The target is the HEAT repeat domain-containing protein from unclassified Diapherotrites, and the binder is a minibinder of 74 residues.

Target sequence: MPGNKIKSVRKIRGIRKASHYTNRNTAIQELIHAKKTLDNPIAPIKERLKVINLIKTTKSFAVKKRFFQSLFFLLASEKDHRLRLAAAEAVLKMRLSGSFRIVANLALKEAKKESFLKDTLAEQVIYQAKNSIDALSLIKLIKEYPKEEIKLMAAEHLLFIASPEQKEKILKIINSVNKTKFYSSQWNVLIQDMQGTINSFKVGRTSKK

Starting design, the first working design: MNEEFEAMFDYLRERATVEEDREFVEEGIELAREFERKFFAKFGEESKGLYIDIMLGYLYGLIEELRARQRRRR

This is the structural model for those sequences.
Amino acid sequence: MPGNKIKSVRKIRGIRKASHYTNRNTAIQELIHAKKTLDNPIAPIKERLKVINLIKTTKSFAVKKRFFQSLFFLLASEKDHRLRLAAAEAVLKMRLSGSFRIVANLALKEAKKESFLKDTLAEQVIYQAKNSIDALSLIKLIKEYPKEEIKLMAAEHLLFIASPEQKEKILKIINSVNKTKFYSSQWNVLIQDMQGTINSFKVGRTSKK
Amino acid sequence: MNEEFEAMFDYLRERATVEEDREFVEEGIELAREFERKFFAKFGEESKGLYIDIMLGYLYGLIEELRARQRRRR
Repeated sequence: MPGNKIKSVRKIRGIRKASHYTNRNTAIQELIHAKKTLDNPIAPIKERLKVINLIKTTKSFAVKKRFFQSLFFLLASEKDHRLRLAAAEAVLKMRLSGSFRIVANLALKEAKKESFLKDTLAEQVIYQAKNSIDALSLIKLIKEYPKEEIKLMAAEHLLFIASPEQKEKILKIINSVNKTKFYSSQWNVLIQDMQGTINSFKVGRTSKK
Repeated sequence: MNEEFEAMFDYLRERATVEEDREFVEEGIELAREFERKFFAKFGEESKGLYIDIMLGYLYGLIEELRARQRRRR
């Protein structure tokens, strides 16, 4: 009988771990290089945008910590609108602490200027909003934003993300805060559509008793 | 540097009881001090409100991550 052993083709767990460690060192070096590129005002704008696009979906706190201040620095000061918008998207998508409040406040400041960015920061806050903390920033835009179209967009999104139980309370807030500024046919349609949704929920719950 | 921020640095240092946490905290504080210098060099004192907002978000993020690391070790 042959004395040959059948060799396992399975990867050994230790080998996989060593490979992971090697990739981690490469990733760290890539992050260091990426930060130097992002912080370099004379780097090609396309390369700076690539950095923001690379990091904006991260779950890693190490990445968030390393880029937090660079992104807010760009958002606050960058003259190139593409970099400012990308930074705003990134801080919101990364869920950086305080990001929704900060970007909403900057959107209100931009709305007072004749600037290219005036509505686009507000739109980023609206599109990215998901939860009750984000909802506070939407309510601030509904209350304080000068342009009715943006207020309507914020109100529609707030009602979209709200639970059925919350929708009636939110509708009352919207009506009370902006009543004189929102008297338009578009607001009446929104109110009627939402009232219909609330009524359907109440009938469904009563039926499921 | 803002007295509230210095107190938050002290809190972070007191909570960092193992070397890995001390390294994390000291790097985080160094980045905060570098950011303060760069921010005011670029924007000046009139932007203090924005600086405070950004720094509070950053420092609360550090505190939350330190607490999360310590929970994971239990």

Every structure and every effect on binding described here comes from a prediction model, not from a laboratory measurement.

### Step 1: methionine in place of Leu31

After methionine replaces the binder's Leu31, does the binder bind the target more or less avidly?

Result: Apparently neither; predicted binding looks unchanged, and the working design keeps Leu31. This residue sits on the binder's second helix, where leucine lies against the target's Lys65. Methionine does the same. Both side chains are greasy and similar in size, which probably explains the tie. The binder's Lys38 also picks up a contact with the target's Phe73, with no visible benefit.

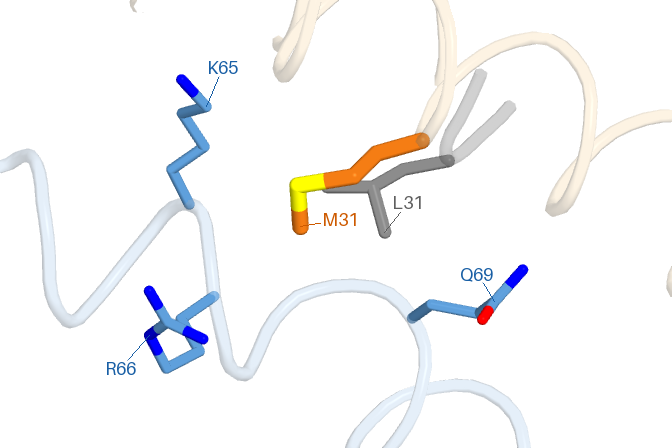
Methionine in place of Leu31, with the old side chain in gray, the new one in orange and the target's Lys65, Arg66 and Gln69 in blue. The close-ups each come from a single predicted structure, whose polar contacts are dashed; some don't hold up in repeat predictions, and the text doesn't count them.

### Step 2: phenylalanine in place of Tyr58

Is the variant with phenylalanine in place of Tyr58 predicted to strengthen or weaken binding to the target?

Result: Predicted to strengthen it, so phenylalanine enters the working design. Residue 58 is on the binder's third helix, and its ring rests on the target's Lys65 and Phe68 both before and after. The substitution removes only a hydroxyl group. A plausible reading is that a purely nonpolar ring is more at ease beside Phe68 than one carrying a polar group.

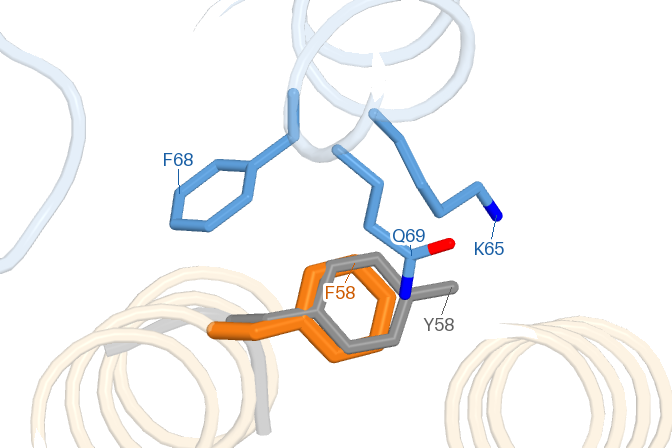
Phenylalanine in place of Tyr58, shown with the target's Lys65, Phe68 and Gln69.

### Step 3: phenylalanine in place of Leu62

Assess whether phenylalanine in place of Leu62 damages binding to the target.

Result: It does; binding is predicted to suffer, and the working design keeps Leu62. One turn along the third helix from residue 58, this leucine touches the target's Phe61 and Lys65. With phenylalanine, the model no longer places this part of the binder reliably, so there are no new contacts to read. Why the placement is lost remains open.

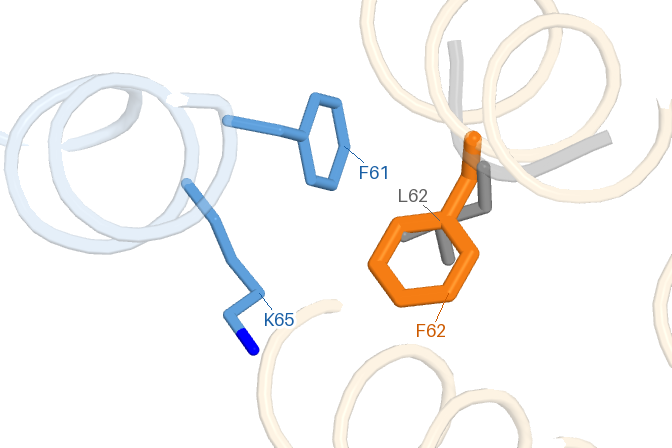
Phenylalanine in place of Leu62, shown with the target's Phe61 and Lys65.

### Step 4: alanine in place of Gly57

Would you kindly say whether alanine in place of Gly57 is a gain or a loss for binding, in your view?

Result: Seemingly a gain, and a large one by prediction; the working design now carries Ala57. Residue 57 is on the third helix, where its backbone hydrogen-bonds to the target's Ser97, a loop residue. That bond survives the substitution. Alanine favors a helix more than glycine does, so a steadier helix may be part of the answer. Elsewhere, the binder's Lys38 forms a salt bridge with the target's Asp39.

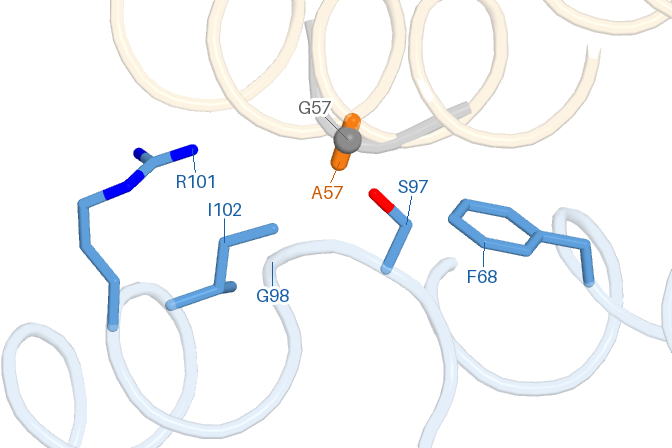
Alanine in place of Gly57, shown with the target's Phe68, Ser97, Gly98, Arg101 and Ile102.

### Step 5: phenylalanine in place of Glu27 and leucine in place of Phe58

After phenylalanine replaces Glu27 and leucine replaces Phe58, does the binder bind the target more or less avidly?

Result: Much less avidly, according to the prediction, and the working design stays as it was. Before the change, Glu27 on the second helix forms salt bridges with the target's Lys65 and Arg66, while Phe58 covers Lys65, Phe68 and Gln69. Afterwards neither new residue has a dependable position. Losing a negative charge opposite two positive ones is a likely cost, but the pair cannot be separated, so the leucine may matter as much.

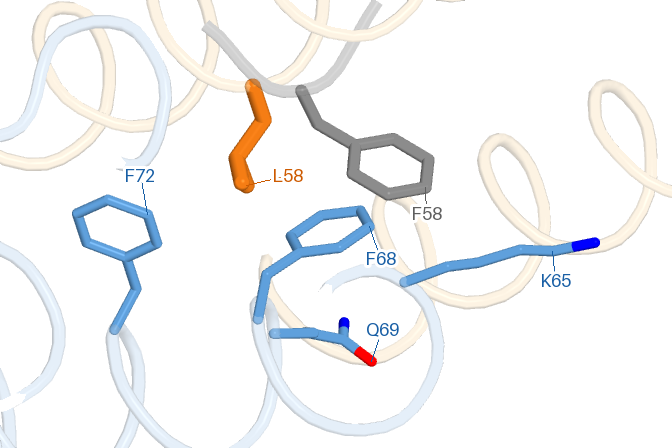
Leucine in place of Phe58, shown with the target's Lys65, Phe68, Gln69 and Phe72.

### Step 6: alanine in place of Phe24 and leucine in place of Tyr60

Is the variant with alanine in place of Phe24 and leucine in place of Tyr60 predicted to strengthen or weaken binding to the target?

Result: Neither; predicted binding stays about the same, and the working design keeps both original residues. Phe24, on the second helix, loses its ring and with it the contact with the target's Phe61 and Lys65. Its backbone hydrogen bond to Lys65 remains. Residue 60 has only a marginal contact with Ser97, whichever side chain it carries. Perhaps the ring at 24 contributes little, though a small effect at 60 could be masking its loss.

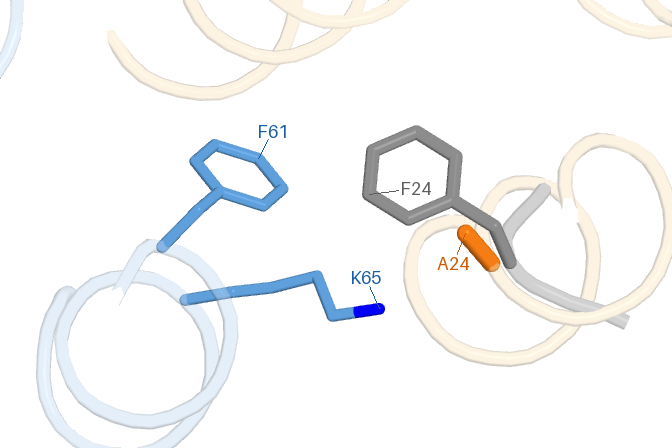
Alanine in place of Phe24, shown with the target's Phe61 and Lys65.

### Step 7: phenylalanine in place of Lys38

Assess whether phenylalanine in place of Lys38 damages binding to the target.

Result: It does; binding is predicted to suffer badly, and Lys38 stays in the working design. On the second helix, this lysine pairs with the target's Asp39. Phenylalanine has no charge to offer and gains only a slight contact with the target's Phe73. The likely lesson is that a greasy ring is a poor exchange for a positive charge near an aspartate.

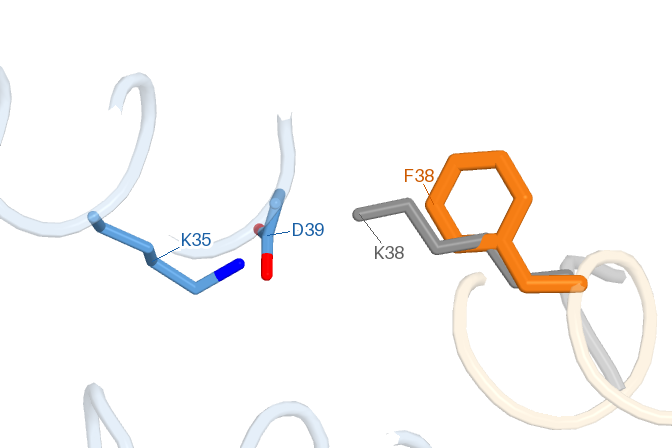
Phenylalanine in place of Lys38, shown with the target's Lys35 and Asp39.

### Step 8: methionine in place of Glu27 and tyrosine in place of Phe43

Would you kindly say whether methionine in place of Glu27 with tyrosine in place of Phe43 is a gain or a loss for binding, in your view?

Result: Seemingly a loss, and a large one by prediction; the working design is unchanged. Glu27 again gives up its salt bridges with the target's Lys65 and Arg66. Phe43, further along the second helix, lies against the target's Phe73, Ala76 and Ser77 until tyrosine adds a hydroxyl there. Neither new residue is placed with confidence. The lost charge probably hurts, but the two effects cannot be told apart.

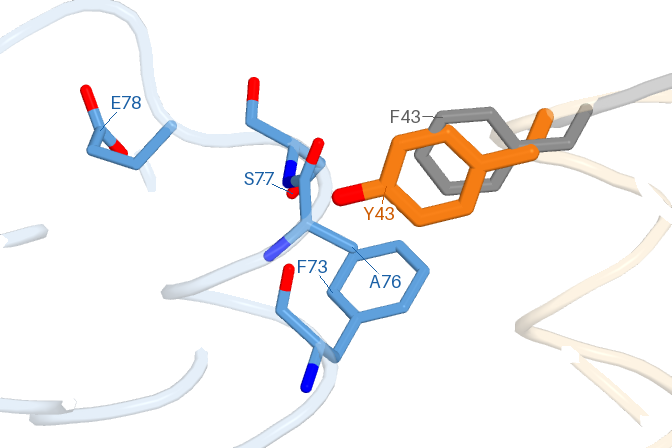
Tyrosine in place of Phe43, with the variant laid onto the earlier design's pose, beside the target's Phe73, Ala76, Ser77 and Glu78.

### Step 9: methionine in place of Leu31 and methionine in place of Gly61

After methionine replaces both Leu31 and Gly61, does the binder bind the target more or less avidly?

Result: More avidly, it seems from the prediction, and both methionines join the working design. Gly61, on the third helix, has almost no contact with the target. Met61 reaches Phe61, Lys65 and Phe68. Met31 still touches Lys65, and its backbone gains a hydrogen bond to Gln69. Some neighboring contacts with Lys65 and Phe61 disappear in exchange. Since methionine at 31 alone changed little in the starting design, the new side chain at 61 is the likelier source of the gain, though this is not proven.

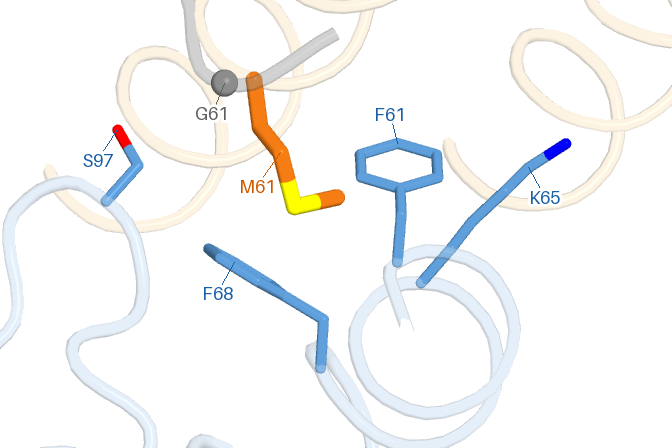
Methionine in place of Gly61, shown with the target's Phe61, Lys65, Phe68 and Ser97.

### Step 10: leucine in place of Phe5

Is the variant with leucine in place of Phe5 predicted to strengthen or weaken binding to the target?

Result: Neither; predicted binding stays about the same, and the working design keeps Phe5. This residue is on the binder's first helix and has no lasting contact with the target in either form. That distance probably explains the flat result. The backbone bond from the binder's Phe24 to the target's Lys65 drops out, without a visible penalty.

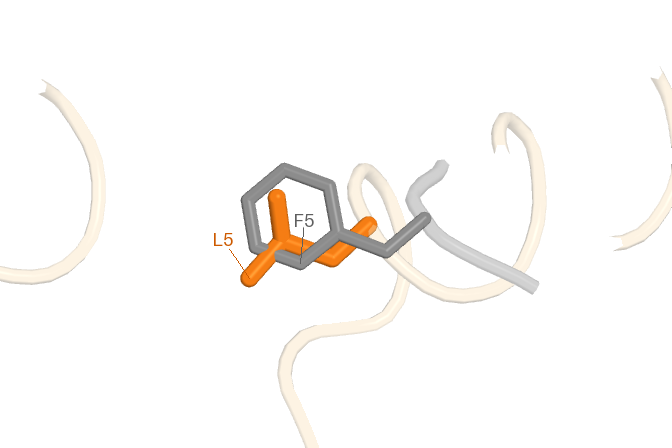
Leucine in place of Phe5, with no target residue close enough to be drawn.

### Step 11: tryptophan in place of Ile54

Assess whether tryptophan in place of Ile54 damages binding to the target.

Result: It does; predicted binding falls sharply, and Ile54 stays in the working design. On the third helix, isoleucine touches the target's Phe72. Tryptophan touches Phe72, Phe73, Ala76 and Ile102, yet the prediction is much poorer. Meanwhile the binder's Leu50 loses its contact with the target's Leu106, and Phe24 its backbone bond to Lys65. The bulk of tryptophan may be disturbing its surroundings; more contact is not automatically better.

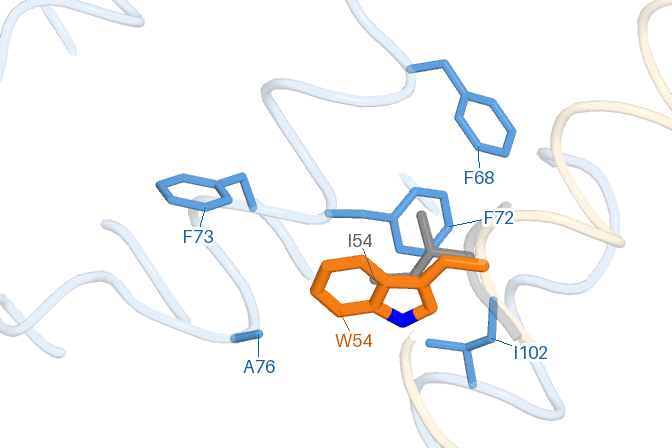
Tryptophan in place of Ile54, shown with the target's Phe68, Phe72, Phe73, Ala76 and Ile102.

### Step 12: glutamine in place of Lys42 and tryptophan in place of Leu62

Would you kindly say whether glutamine in place of Lys42 with tryptophan in place of Leu62 is a gain or a loss for binding, in your view?

Result: Seemingly neither; the prediction is a wash, and the working design is unchanged. Residue 42, on the second helix, lies against the target's Phe73 as lysine or as glutamine. Trp62 touches Phe61 as well as Lys65, where Leu62 touches only Lys65. Against that, Phe24 lets go of Lys65 and Met31 loses its backbone bond to Gln69. Gains and losses may simply cancel.

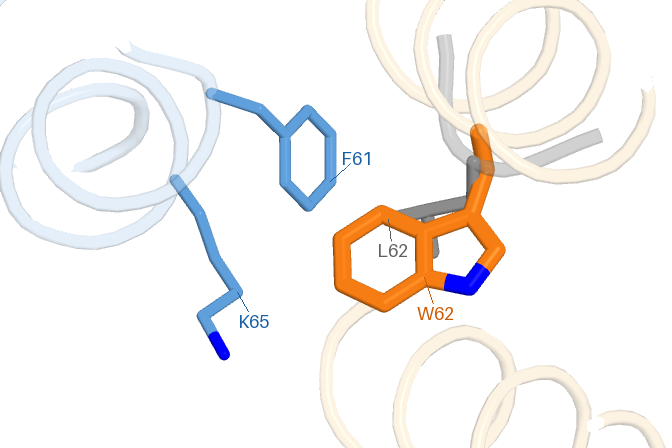
Tryptophan in place of Leu62, shown with the target's Phe61 and Lys65.

### Step 13: glutamate in place of Lys42 and arginine in place of Leu56

After glutamate replaces Lys42 and arginine replaces Leu56, does the binder bind the target more or less avidly?

Result: More avidly, it seems from the prediction, and both substitutions enter the working design. Glu42 keeps the contact with the target's Phe73 and adds a salt bridge with Lys79, a loop residue. Residue 56, on the third helix, has no steady target contact before or after. A negative charge suits a nearby lysine, but with two substitutions made together, the gain cannot be assigned to either.

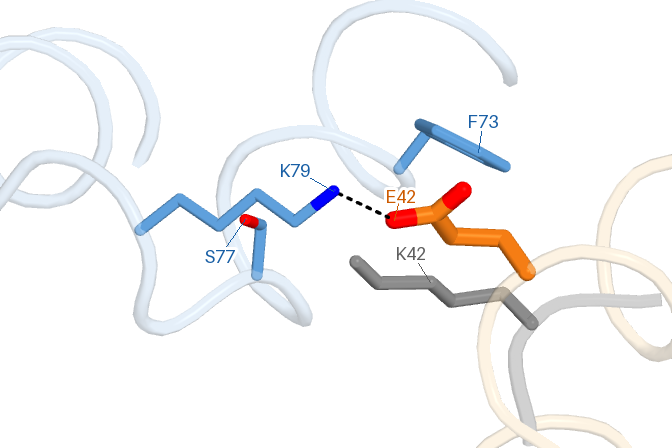
Glutamate in place of Lys42, shown with the target's Phe73, Ser77 and Lys79.

### Step 14: leucine in place of Ala32 and leucine in place of Ala57

Is the variant with leucine in place of both Ala32 and Ala57 predicted to strengthen or weaken binding to the target?

Result: Predicted to weaken it, and severely; the working design keeps both alanines. Ala32, on the second helix, just grazes the target's Gln69. Ala57 lies against Ser97 and hydrogen-bonds to it through its backbone. With leucines, neither position is modelled reliably. Larger side chains may not fit where small ones sit close to the target, but which leucine does the harm is unknown.

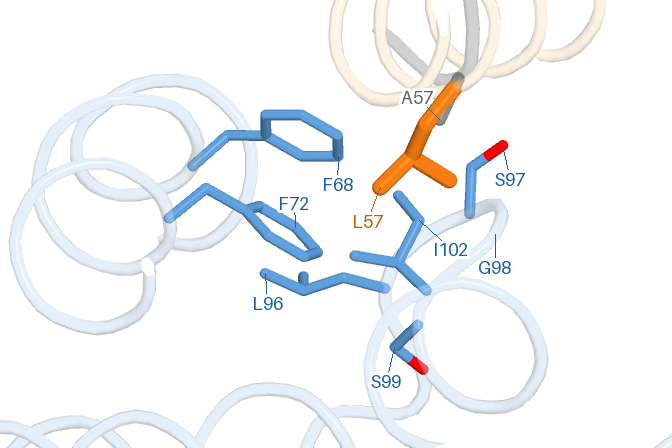
Leucine in place of Ala57, with the variant laid onto the earlier design's pose, beside the target's Phe68, Phe72, Ser97, Gly98 and Ile102.

### Step 15: alanine in place of Glu42

Assess whether alanine in place of Glu42 damages binding to the target.

Result: It doesn't; predicted binding is stable, though no better, so the working design keeps Glu42. Alanine still touches the target's Phe73 but cannot form the salt bridge with Lys79. That charge pair therefore seems to add little on its own in the model.

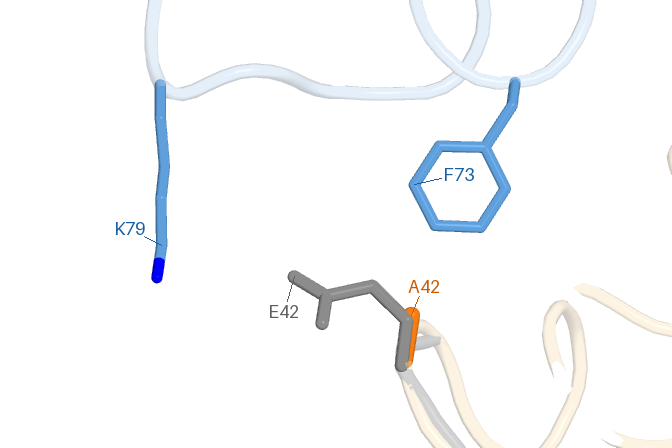
Alanine in place of Glu42, shown with the target's Phe73 and Lys79.

### Step 16: asparagine in place of Phe35 and methionine in place of Phe43

Would you kindly say whether asparagine in place of Phe35 with methionine in place of Phe43 is a gain or a loss for binding, in your view?

Result: Seemingly a loss by prediction, and the working design keeps both phenylalanines. Phe35, on the second helix, touches the target's Gln69 and Phe73. Asparagine hydrogen-bonds to Gln69 but leaves Phe73. Met43 holds on to Phe73 but loses Ala76 and Ser77. Giving up aromatic surface near Phe73 is a likely cost, shared between the two in unknown proportion.

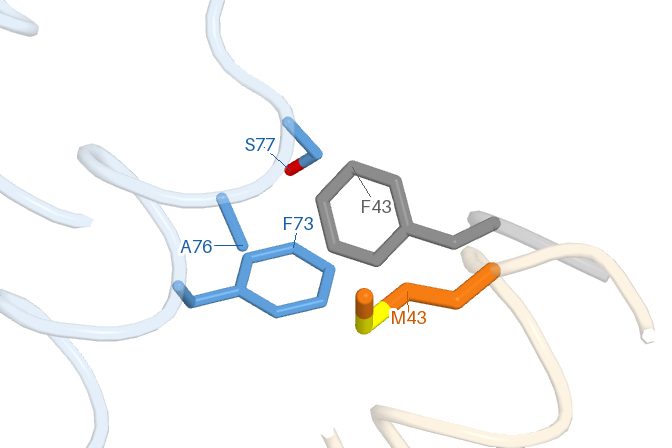
Methionine in place of Phe43, shown with the target's Phe73, Ala76 and Ser77.

### What this target wants from a binder

The best design overall is the one reached at step 13, with Met31, Glu42, Arg56, Ala57, Phe58 and Met61. It is predicted to bind far better than the starting design.

Final design: MNEEFEAMFDYLRERATVEEDREFVEEGIEMAREFERKFFAEFGEESKGLYIDIMRAFLYMLIEELRARQRRRR

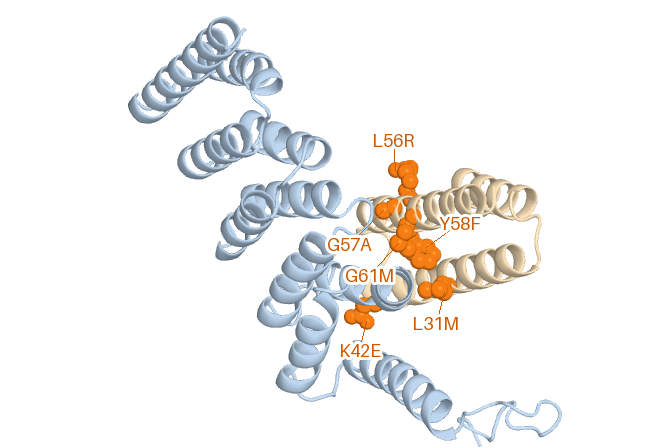
The whole final complex, with the target in pale blue, the binder in pale orange and the side chains that differ from the start as orange spheres.

The predictions favor a binder whose second and third helices cover the target's Phe61, Lys65, Phe68, Gln69, Phe72, Phe73 and Ala76 with nonpolar side chains, and place charges at the edges.

On the third helix, position 58 favors phenylalanine over tyrosine. Position 57 favors a small residue, alanine above glycine; leucine there fell in a paired change. Position 61 probably benefits from methionine's reach. Position 54 favors isoleucine and does poorly with tryptophan. Position 62 is less clear: phenylalanine did worse, while tryptophan held even in a later design alongside another change.

On the second helix, Lys38 is worth keeping, since phenylalanine there was costly. Glu27, facing Lys65, also looks worth keeping, though both its replacements were tested in pairs. The same caution applies to the phenylalanines at 35 and 43. Position 42 is forgiving, and position 31 accepts leucine or methionine. The ring at 24 may be dispensable. Asp53, which pairs with the target's Arg101, was never varied, so its importance is untested.

What to avoid, as far as the predictions go, is trading a well-placed charge for a greasy side chain, or adding bulk where the helices already sit close to the target.